# Reading an antibody interface with Candida albicans MHF1

The surface covered by this antibody Fv ran from the N-terminal tail of its target, along a helix bearing both polar and hydrophobic side chains, to a small patch on a later helix. The target was the inner kinetochore subunit MHF1 of Candida albicans. All structures and effects described here were computed, not measured.

Target sequence: MVKQQSKEEIALQLKSAVYLSVAKIVEAKLEDLNNDNAATTTTESNNKNNNNNMLIATPTFIAQLVELVYNQLINLGEDLELFCQHANRDIVEPSDLFMVTRKNPTLQQHLKDLLRQ

Starting design: VH: QVQLVQSGAEVKKPGASVKVSCKASGYNLEYYLTNWVRQAPGQGLEWMGWIAPIFRSTNYAQKVQGRVTMTADTSTSTAYMDLRSLRSDDTAVYYCARASILEFETGMDVWGQGTTVTVSS VL: DIVMTQTPLSLSVTPGQPASISCKSSQSLLNFLGDTLLYWYLQKPGQPPQLLIYKVSNRFSGVPDRFSGSGSGTDFTLKISRVEAEDVGIYYCMQSYDSPYTFGQGTKVEIK

The two are predicted to dock like this:
Amino acid sequence: MVKQQSKEEIALQLKSAVYLSVAKIVEAKLEDLNNDNAATTTTESNNKNNNNNMLIATPTFIAQLVELVYNQLINLGEDLELFCQHANRDIVEPSDLFMVTRKNPTLQQHLKDLLRQ
Amino acid sequence: QVQLVQSGAEVKKPGASVKVSCKASGYNLEYYLTNWVRQAPGQGLEWMGWIAPIFRSTNYAQKVQGRVTMTADTSTSTAYMDLRSLRSDDTAVYYCARASILEFETGMDVWGQGTTVTVSS
Amino acid sequence: DIVMTQTPLSLSVTPGQPASISCKSSQSLLNFLGDTLLYWYLQKPGQPPQLLIYKVSNRFSGVPDRFSGSGSGTDFTLKISRVEAEDVGIYYCMQSYDSPYTFGQGTKVEIK
């Protein structure tokens, strides 16, 4: 029979994938903020402290954000499973995701828009 | 440059313990897996486990579960593998090897030089 | 445990000629993220192992392009298009799909 992955290996692989995604999002956001700061400091040029205004994310900040996201993904997965089981299904459908996001109309509308693409 | 430097050779008697160190340079070991892999004389490679300091987790091969402890000291940039209740079939070269937390990208890309552990009466 | 089976276990090659090493896993190595977690390592005489190929077909940085990996499902292949003297050593495939991570038995490549 095919060996199932252990919980420890699933957690490692999922946290690693979350880490990659979180790091990319944070890096992109910091790049946007630093570009805004560079435009501002260019007007005041030649001050030695202008280069020290670069924003960076500490590895500890990234790791803590990853842990938070991972826990939210686990909670989401449990909710989706319960909703599809309540509907007598074995496969999650978009309607389950709309139920989980019912209290966030903006996010729910974005998800509906993505479904139409 | 990125490198792993391991502690020196050890000779032990059955029932003793050994603690092998693995000093990381050129990167922050907190954000990498450190794997331990051993190789008995004339034999292939055997994975023993990993430590992931950023996730505060370890995973040990069942064959050595209960006899091994892997730790990392990020302040000294050093990983350790402590193997207890040594037996003659623990005689091997022990390697530490890093893998990115994003290990699906590269695997074990930097290896230490190896530490020979000999267990004999 | 996932068993990794290499063939041949020994290979003697005339310099400049191609070499091919097979690795078969006892099950699929495809994870839930769509990555196939199969790796190739070379251990030169008296040295620690070094990474050659990650995730089936990707050459690690600094690895010459005469090395290539391929495969799907449970069948994987490492090819060396023109074997050179520096390529002598033992080649291992490895899976990191699940613990314990397991290696093939190794394929010793020699120059004849």

HC and LC mark residues of the binder's heavy and light chains, numbered sequentially along each chain rather than by an antibody scheme. Each mutant was made from, and compared with, the working design, meaning the best one so far.

## CDR-H3 and the light-chain loops

The first mutant combined HC Ile101 to Met, HC Phe104 to His and LC Asp98 to Asn. The predicted verdict was neutral. In CDR-H3, methionine kept the backbone hydrogen bond to target Ser16, while histidine gave up the phenyl ring's packing against target Gln13 and Ser16. LC Asn98 lost a salt bridge to target Lys3 but also removed a negative charge near target Glu9, changes that may have offset each other.

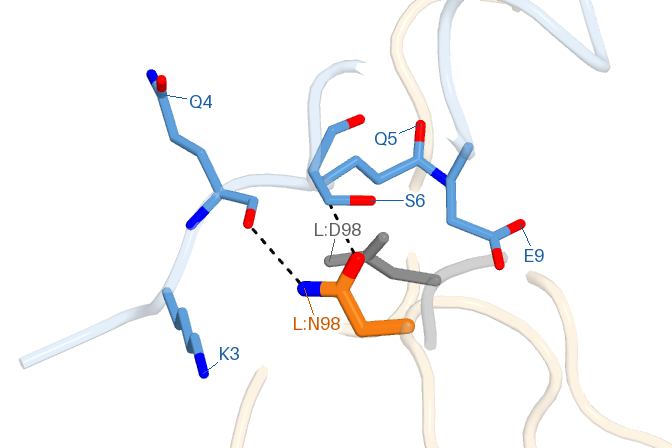
LC Asp98 to Asn beside target Lys3, Ser6 and Glu9, with the old side chain gray, the new one orange and target residues blue. Dashes in these pictures mark polar contacts in a single prediction; a bond that most other predictions lack is treated as absent in the text.

Scoring LC Phe32 to Ile with LC Tyr97 to Phe suggested unchanged predicted binding. Isoleucine in CDR-L1 still lay against target Leu14 but no longer reached Gln13. LC Phe97 also lost its link to target Gln13, yet kept its packing and backbone hydrogen bond with target Gln5, neither of which required a hydroxyl.

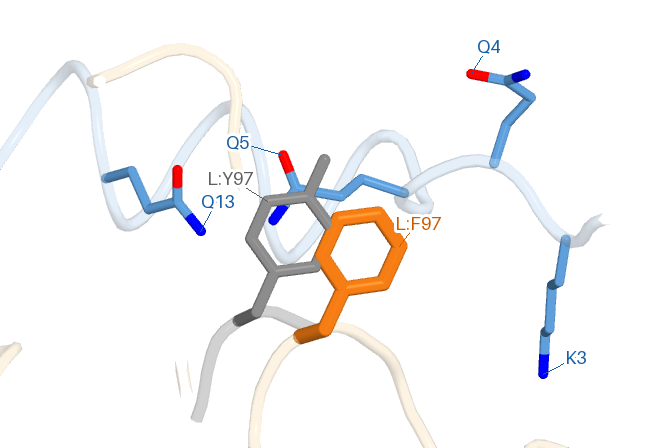
LC Tyr97 to Phe, with target Gln5 and Gln13.

For the mutant carrying HC Leu33 to Pro, HC Ile101 to Val and LC Tyr97 to Phe, computed affinity held steady. Proline only grazed target Leu12, where leucine had packed, and hydrogen bonds to target Ser16 and Gln13 disappeared. New bonds from HC Tyr31 to the backbone of target Pro59 and Thr60 may have compensated.

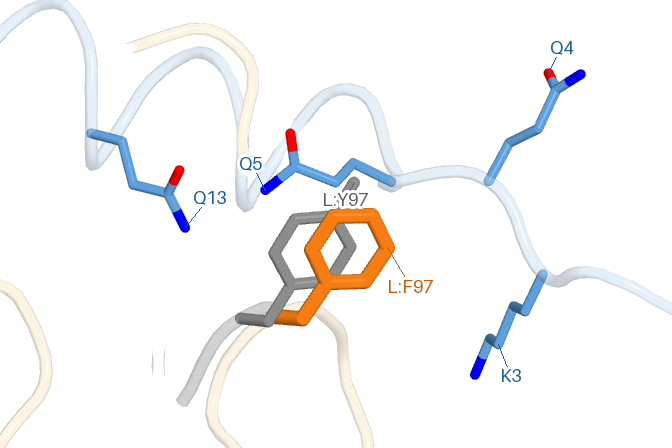
LC Tyr97 to Phe near target Lys3, Gln4, Gln5 and Gln13.

## The heavy chain around target Tyr19 and Pro59

Next came HC Glu30 to Leu, HC Tyr31 to Leu, LC Leu33 to Phe and LC Tyr97 to Phe. Relative to the working design, predicted affinity was raised, and all four were carried forward. In CDR-H1, Leu30 brushed target Thr60, and Leu31 packed against target Tyr19 as well as Pro59. LC Phe33 rested on target Gln13, whereas leucine had met Ala17. Aliphatic side chains plausibly suited the largely nonpolar patch around target Pro59, although no substitution was isolated, and LC Phe97 had already appeared in neutral mutants.

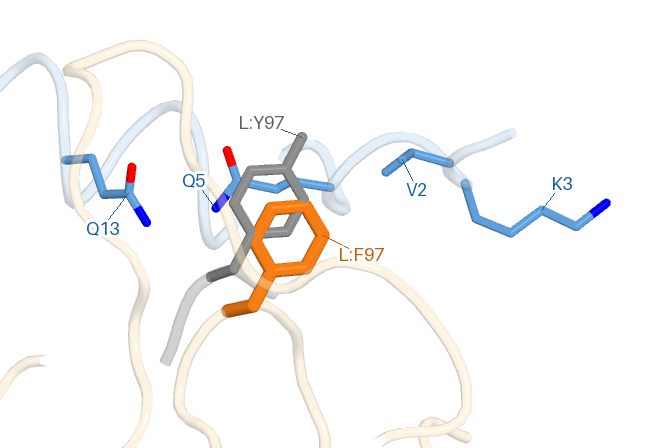
LC Tyr97 to Phe alongside target Val2, Lys3, Gln5 and Gln13.

HC Leu31 to Gly, HC Phe104 to Leu and HC Thr106 to Ser were scored together, and the computed verdict was neutral. Glycine surrendered the packing on target Tyr19 and Pro59. However, HC Leu104 settled against target Leu12 and Ser16, where phenylalanine had been making little contact, so one loop may have repaid what the other lost. HC position 106 had no stable contact either way.

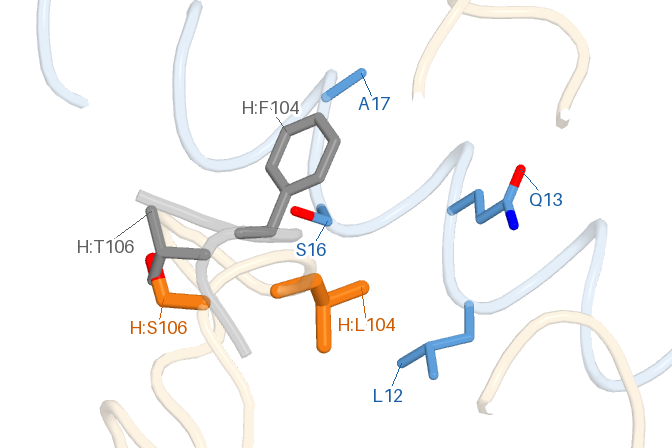
HC Phe104 to Leu and HC Thr106 to Ser, with target Leu12, Gln13 and Ser16.

Evaluating HC Ile54 to Leu, HC Ile101 to Val and HC Phe104 to Leu pointed to unchanged modelled binding. In CDR-H2, Leu54 covered target Tyr19, Pro59 and Ala63, just as isoleucine had. HC Leu104 added packing on target Leu12, Gln13 and Ser16, but HC positions 31, 55 and 101 all let go of target Tyr19, perhaps cancelling the benefit.

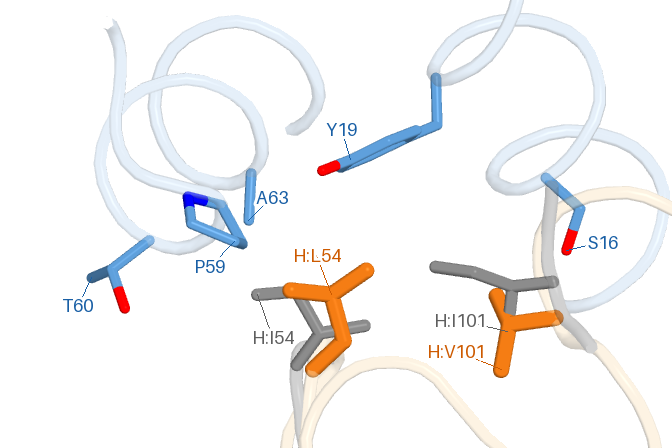
HC Ile54 to Leu and HC Ile101 to Val, with target Ser16, Tyr19, Pro59 and Ala63.

## CDR-L3 and CDR-H2, from tail to helix

For the mutant with LC Asn31 to Arg, LC Ser96 to Asn, LC Asp98 to His and LC Ser99 to Arg, predicted affinity declined. The hydrogen bond from LC Asn31 to target Gln13 was lost, as were those from LC Asp98 to target Ser6. LC Arg99 formed a salt bridge with target Glu8, but that apparently could not replace the bonds made by short, closely fitted polar side chains.

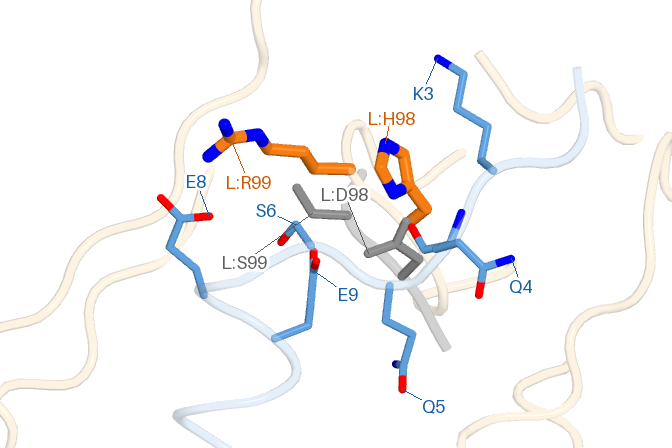
LC Asp98 to His and LC Ser99 to Arg, with target Lys3, Ser6, Glu8 and Glu9.

Another mutant joined HC Asn28 to Met, HC Trp50 to Tyr, LC Gln27 to Asp and LC Asp98 to Asn. Its expected affinity was neither raised nor lowered. HC Met28 gained packing on target Pro59, while HC Tyr50 stayed against target Leu12 without tryptophan's hydrogen bond to Glu9. LC Asn98 preserved the bonds to target Ser6, suggesting that shape and hydrogen bonding mattered more there than charge.

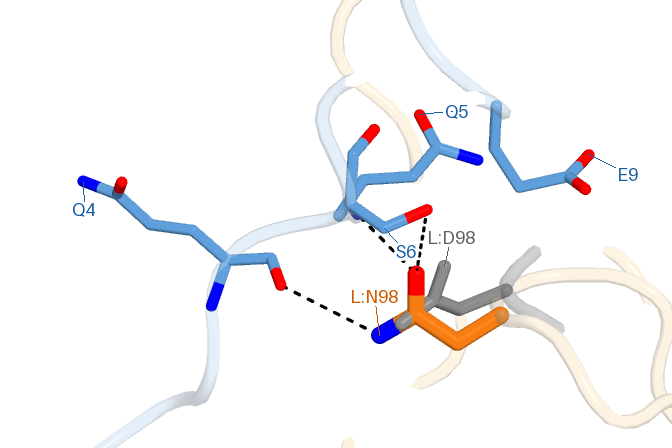
LC Asp98 to Asn among target Gln4, Gln5, Ser6 and Glu9.

HC Phe55 to Gln was scored with LC Asn31 to Ala. The verdict was a large predicted loss. HC Phe55 had lain across target Leu12, Lys15, Ser16 and Tyr19, and LC Asn31 had bonded to target Gln13. Glutamine offers no comparable nonpolar face, and alanine's side chain cannot hydrogen-bond, so either could have been responsible. The mutant could not be placed reliably on the target, leaving its contacts unknown.

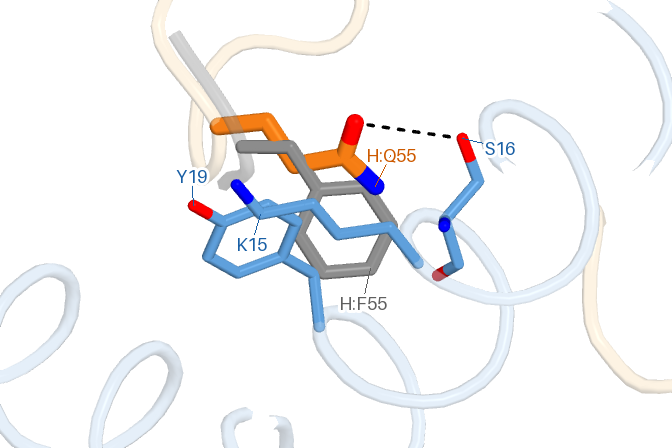
HC Phe55 to Gln near target Lys15, Ser16 and Tyr19, with the old binder laid onto the new pose.

Scoring HC Asn59 to His with LC Tyr101 to Asn suggested poorer predicted binding. Both original residues had hydrogen-bonded to target Glu9. Histidine merely packed against target Glu8 and Glu9, and the shorter LC Asn101 scarcely reached the latter. Burying a carboxylate without hydrogen-bond donors is costly, which may explain the decline.

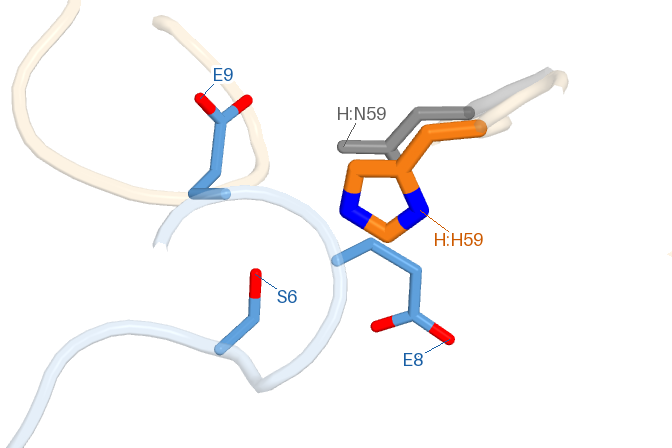
HC Asn59 to His beside target Ser6, Glu8 and Glu9.

## The heavy-chain loops along the helix

For the combination of HC Leu31 to Val, HC Ile101 to Trp and LC Ser28 to Trp, modelled affinity fell. HC Trp101 spread from target Leu12 and Tyr19 to Ala63 and Val66, far beyond isoleucine's reach. Meanwhile HC Phe55 left target Leu12 and Ser16, and HC Ile54 left target Pro59. HC Val31 traded target Tyr19 for Thr60, and LC Trp28 made almost no contact. The bulky ring in CDR-H3 may have won its contacts by displacing better-placed neighbors.

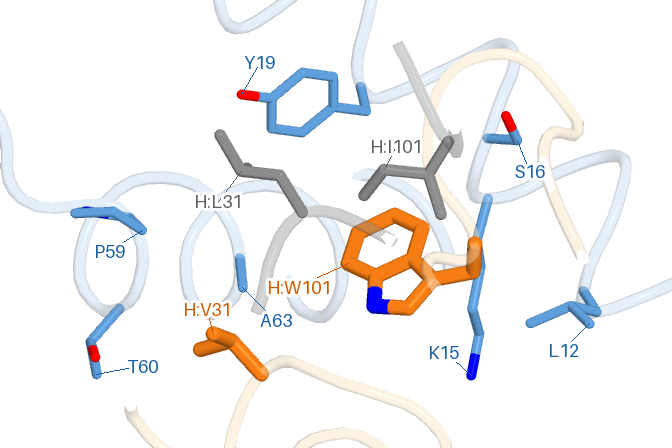
HC Ile101 to Trp and HC Leu31 to Val, with target Leu12, Tyr19, Pro59 and Ala63.

Then came HC Leu30 to Thr, HC Asn59 to Ser, HC Ile101 to Thr and HC Glu105 to Leu. Against the working design, computed affinity was neither higher nor lower. HC Ser59 lost touch with target Glu8 and Glu9, and HC Thr101 with target Tyr19, while HC Leu105 gained packing on target Gln13. That HC Asn59 could be spared here hinted that LC Tyr101 was the more important partner for target Glu9.

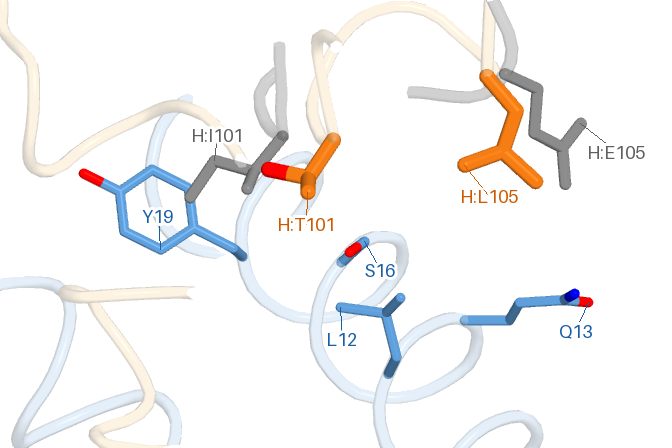
HC Ile101 to Thr and HC Glu105 to Leu, with target Leu12, Gln13, Ser16 and Tyr19.

HC Ile54 to Leu, HC Arg56 to Gly and HC Phe104 to Leu were scored as a set. The verdict was a predicted gain, and this became the working design. HC Leu54 kept isoleucine's contacts, and HC Leu104 again fitted against target Leu12, Gln13 and Ser16. Both leucines had been neutral alongside HC Val101, so the difference lay in adding HC Gly56, keeping HC Ile101, or both. Neither arginine nor glycine held the target, and the contacts did not settle the question.

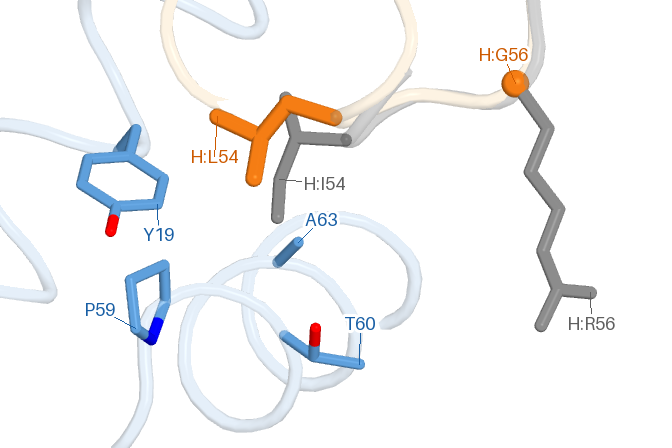
HC Ile54 to Leu and HC Arg56 to Gly, with target Tyr19, Pro59 and Ala63.

Evaluating HC Leu30 to Ala, HC Ser57 to Met, HC Ile101 to Leu and LC Phe33 to Leu indicated weaker modelled binding. HC Met57 and Leu101 both reached target Leu12, but HC Phe55 and Leu104 lost it, as though they competed for one surface. LC Leu33 also gave up the ring's packing on target Gln13 and Ala17, another possible cost.

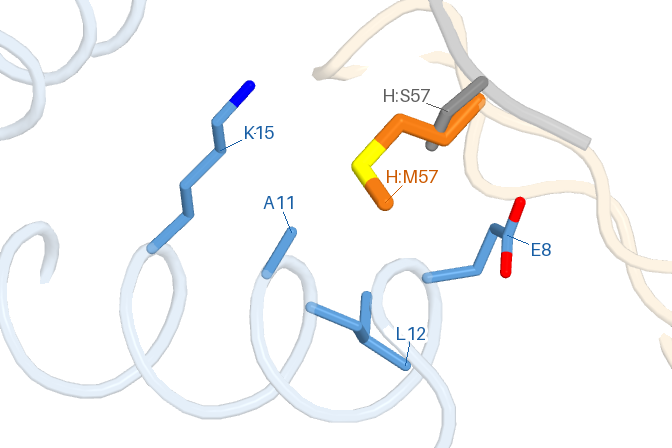
HC Ser57 to Met beside target Glu8, Ala11, Leu12 and Lys15.

## Around target Glu9 and the interface rim

For the mutant with HC Leu31 to Val, HC Leu104 to Val and LC Asp98 to Glu, predicted affinity dropped sharply. HC Val31 still met target Pro59, but HC Val104 retained only target Leu12. LC Glu98 packed on target Lys3, without aspartate's salt bridge there or its hold on target Gln5 and Ser6. Each substitution changed a side chain by just one carbon, suggesting that length mattered closely at HC 104, LC 98 or both.

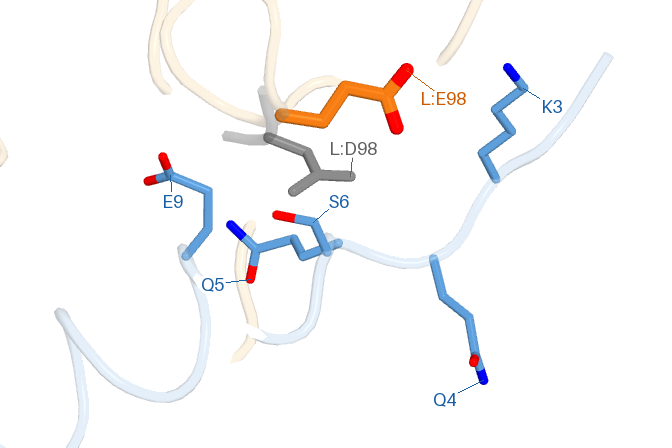
LC Asp98 to Glu, with target Lys3, Gln5, Ser6 and Glu9.

HC Ala99 to Arg was paired with LC Phe32 to Ile. Relative to the working design, expected affinity was slightly raised, and both were kept. Alanine had made no stable contact, whereas arginine reached from CDR-H3 to form a salt bridge with target Glu9. LC Ile32 only skimmed target Gln5, Gln13 and Leu14, where phenylalanine had no steady hold. The charge pair seemed the likelier contributor, though it was not tested alone.

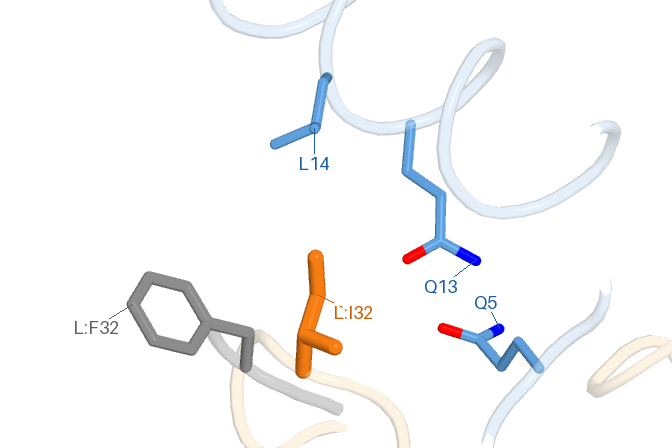
LC Phe32 to Ile near target Gln5, Gln13 and Leu14.

HC Leu31 to Tyr and LC Ile32 to Phe were scored together. The computed verdict was neutral, so the working design stood. Tyrosine packed on target Pro59 as leucine had, and LC Phe32 only grazed target Lys3. The salt bridge from HC Arg99 disappeared without an evident penalty, a reason not to lean heavily on any single modelled contact.

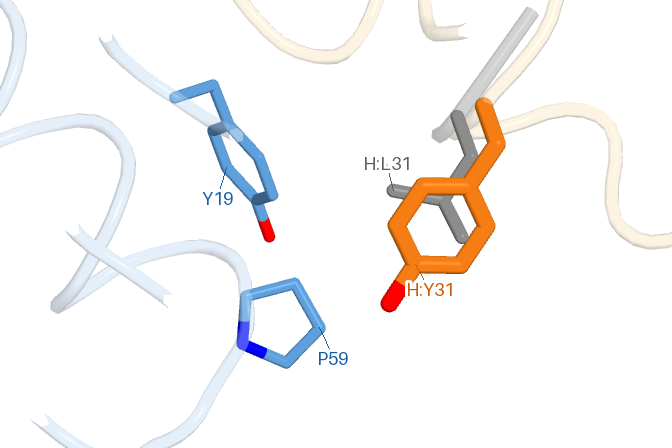
HC Leu31 to Tyr beside target Tyr19 and Pro59.

## The interface as a whole

The best design overall carried HC Leu30, Leu31, Leu54, Gly56, Arg99 and Leu104, together with LC Ile32, Phe33 and Phe97. Its predicted binding was far better than that of the start, and its interface was modelled with moderate confidence.

Final design: VH: QVQLVQSGAEVKKPGASVKVSCKASGYNLLLYLTNWVRQAPGQGLEWMGWIAPLFGSTNYAQKVQGRVTMTADTSTSTAYMDLRSLRSDDTAVYYCARRSILELETGMDVWGQGTTVTVSS VL: DIVMTQTPLSLSVTPGQPASISCKSSQSLLNIFGDTLLYWYLQKPGQPPQLLIYKVSNRFSGVPDRFSGSGSGTDFTLKISRVEAEDVGIYYCMQSFDSPYTFGQGTKVEIK

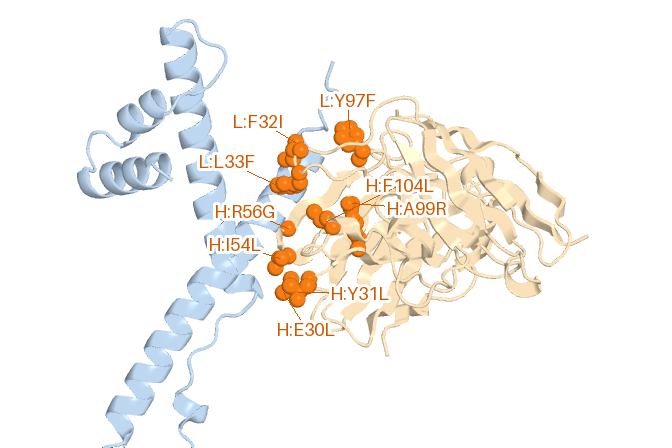
The whole final complex, with the target pale blue, the binder pale orange and side chains that differ from the start as orange spheres.

On the target's helices, the predictions favored well-fitted hydrophobic side chains. These were an aromatic HC Phe55 across target Leu12, Lys15 and Tyr19, an aliphatic HC 54 against target Pro59 and Ala63, and leucine at HC 104. HC Leu33 and Trp50 also covered target Leu12, the unvaried HC Leu102 covered target Tyr19 and Leu20, and LC Phe33 lay on target Gln13.

Toward the tail, they favored precise polar partners: a short aspartate or asparagine at LC 98 for target Ser6, and LC Tyr101, perhaps aided by HC Arg99, for target Glu9. HC 31 and LC 32 tolerated varied side chains.

Because substitutions came in groups, the warnings remain inferences. The predictions disfavored mutants that made HC 55 polar, replaced LC Asn31, shortened LC Tyr101 or HC Leu104, enlarged LC 98, or crowded target Leu12 with extra bulk from HC 57 or HC 101.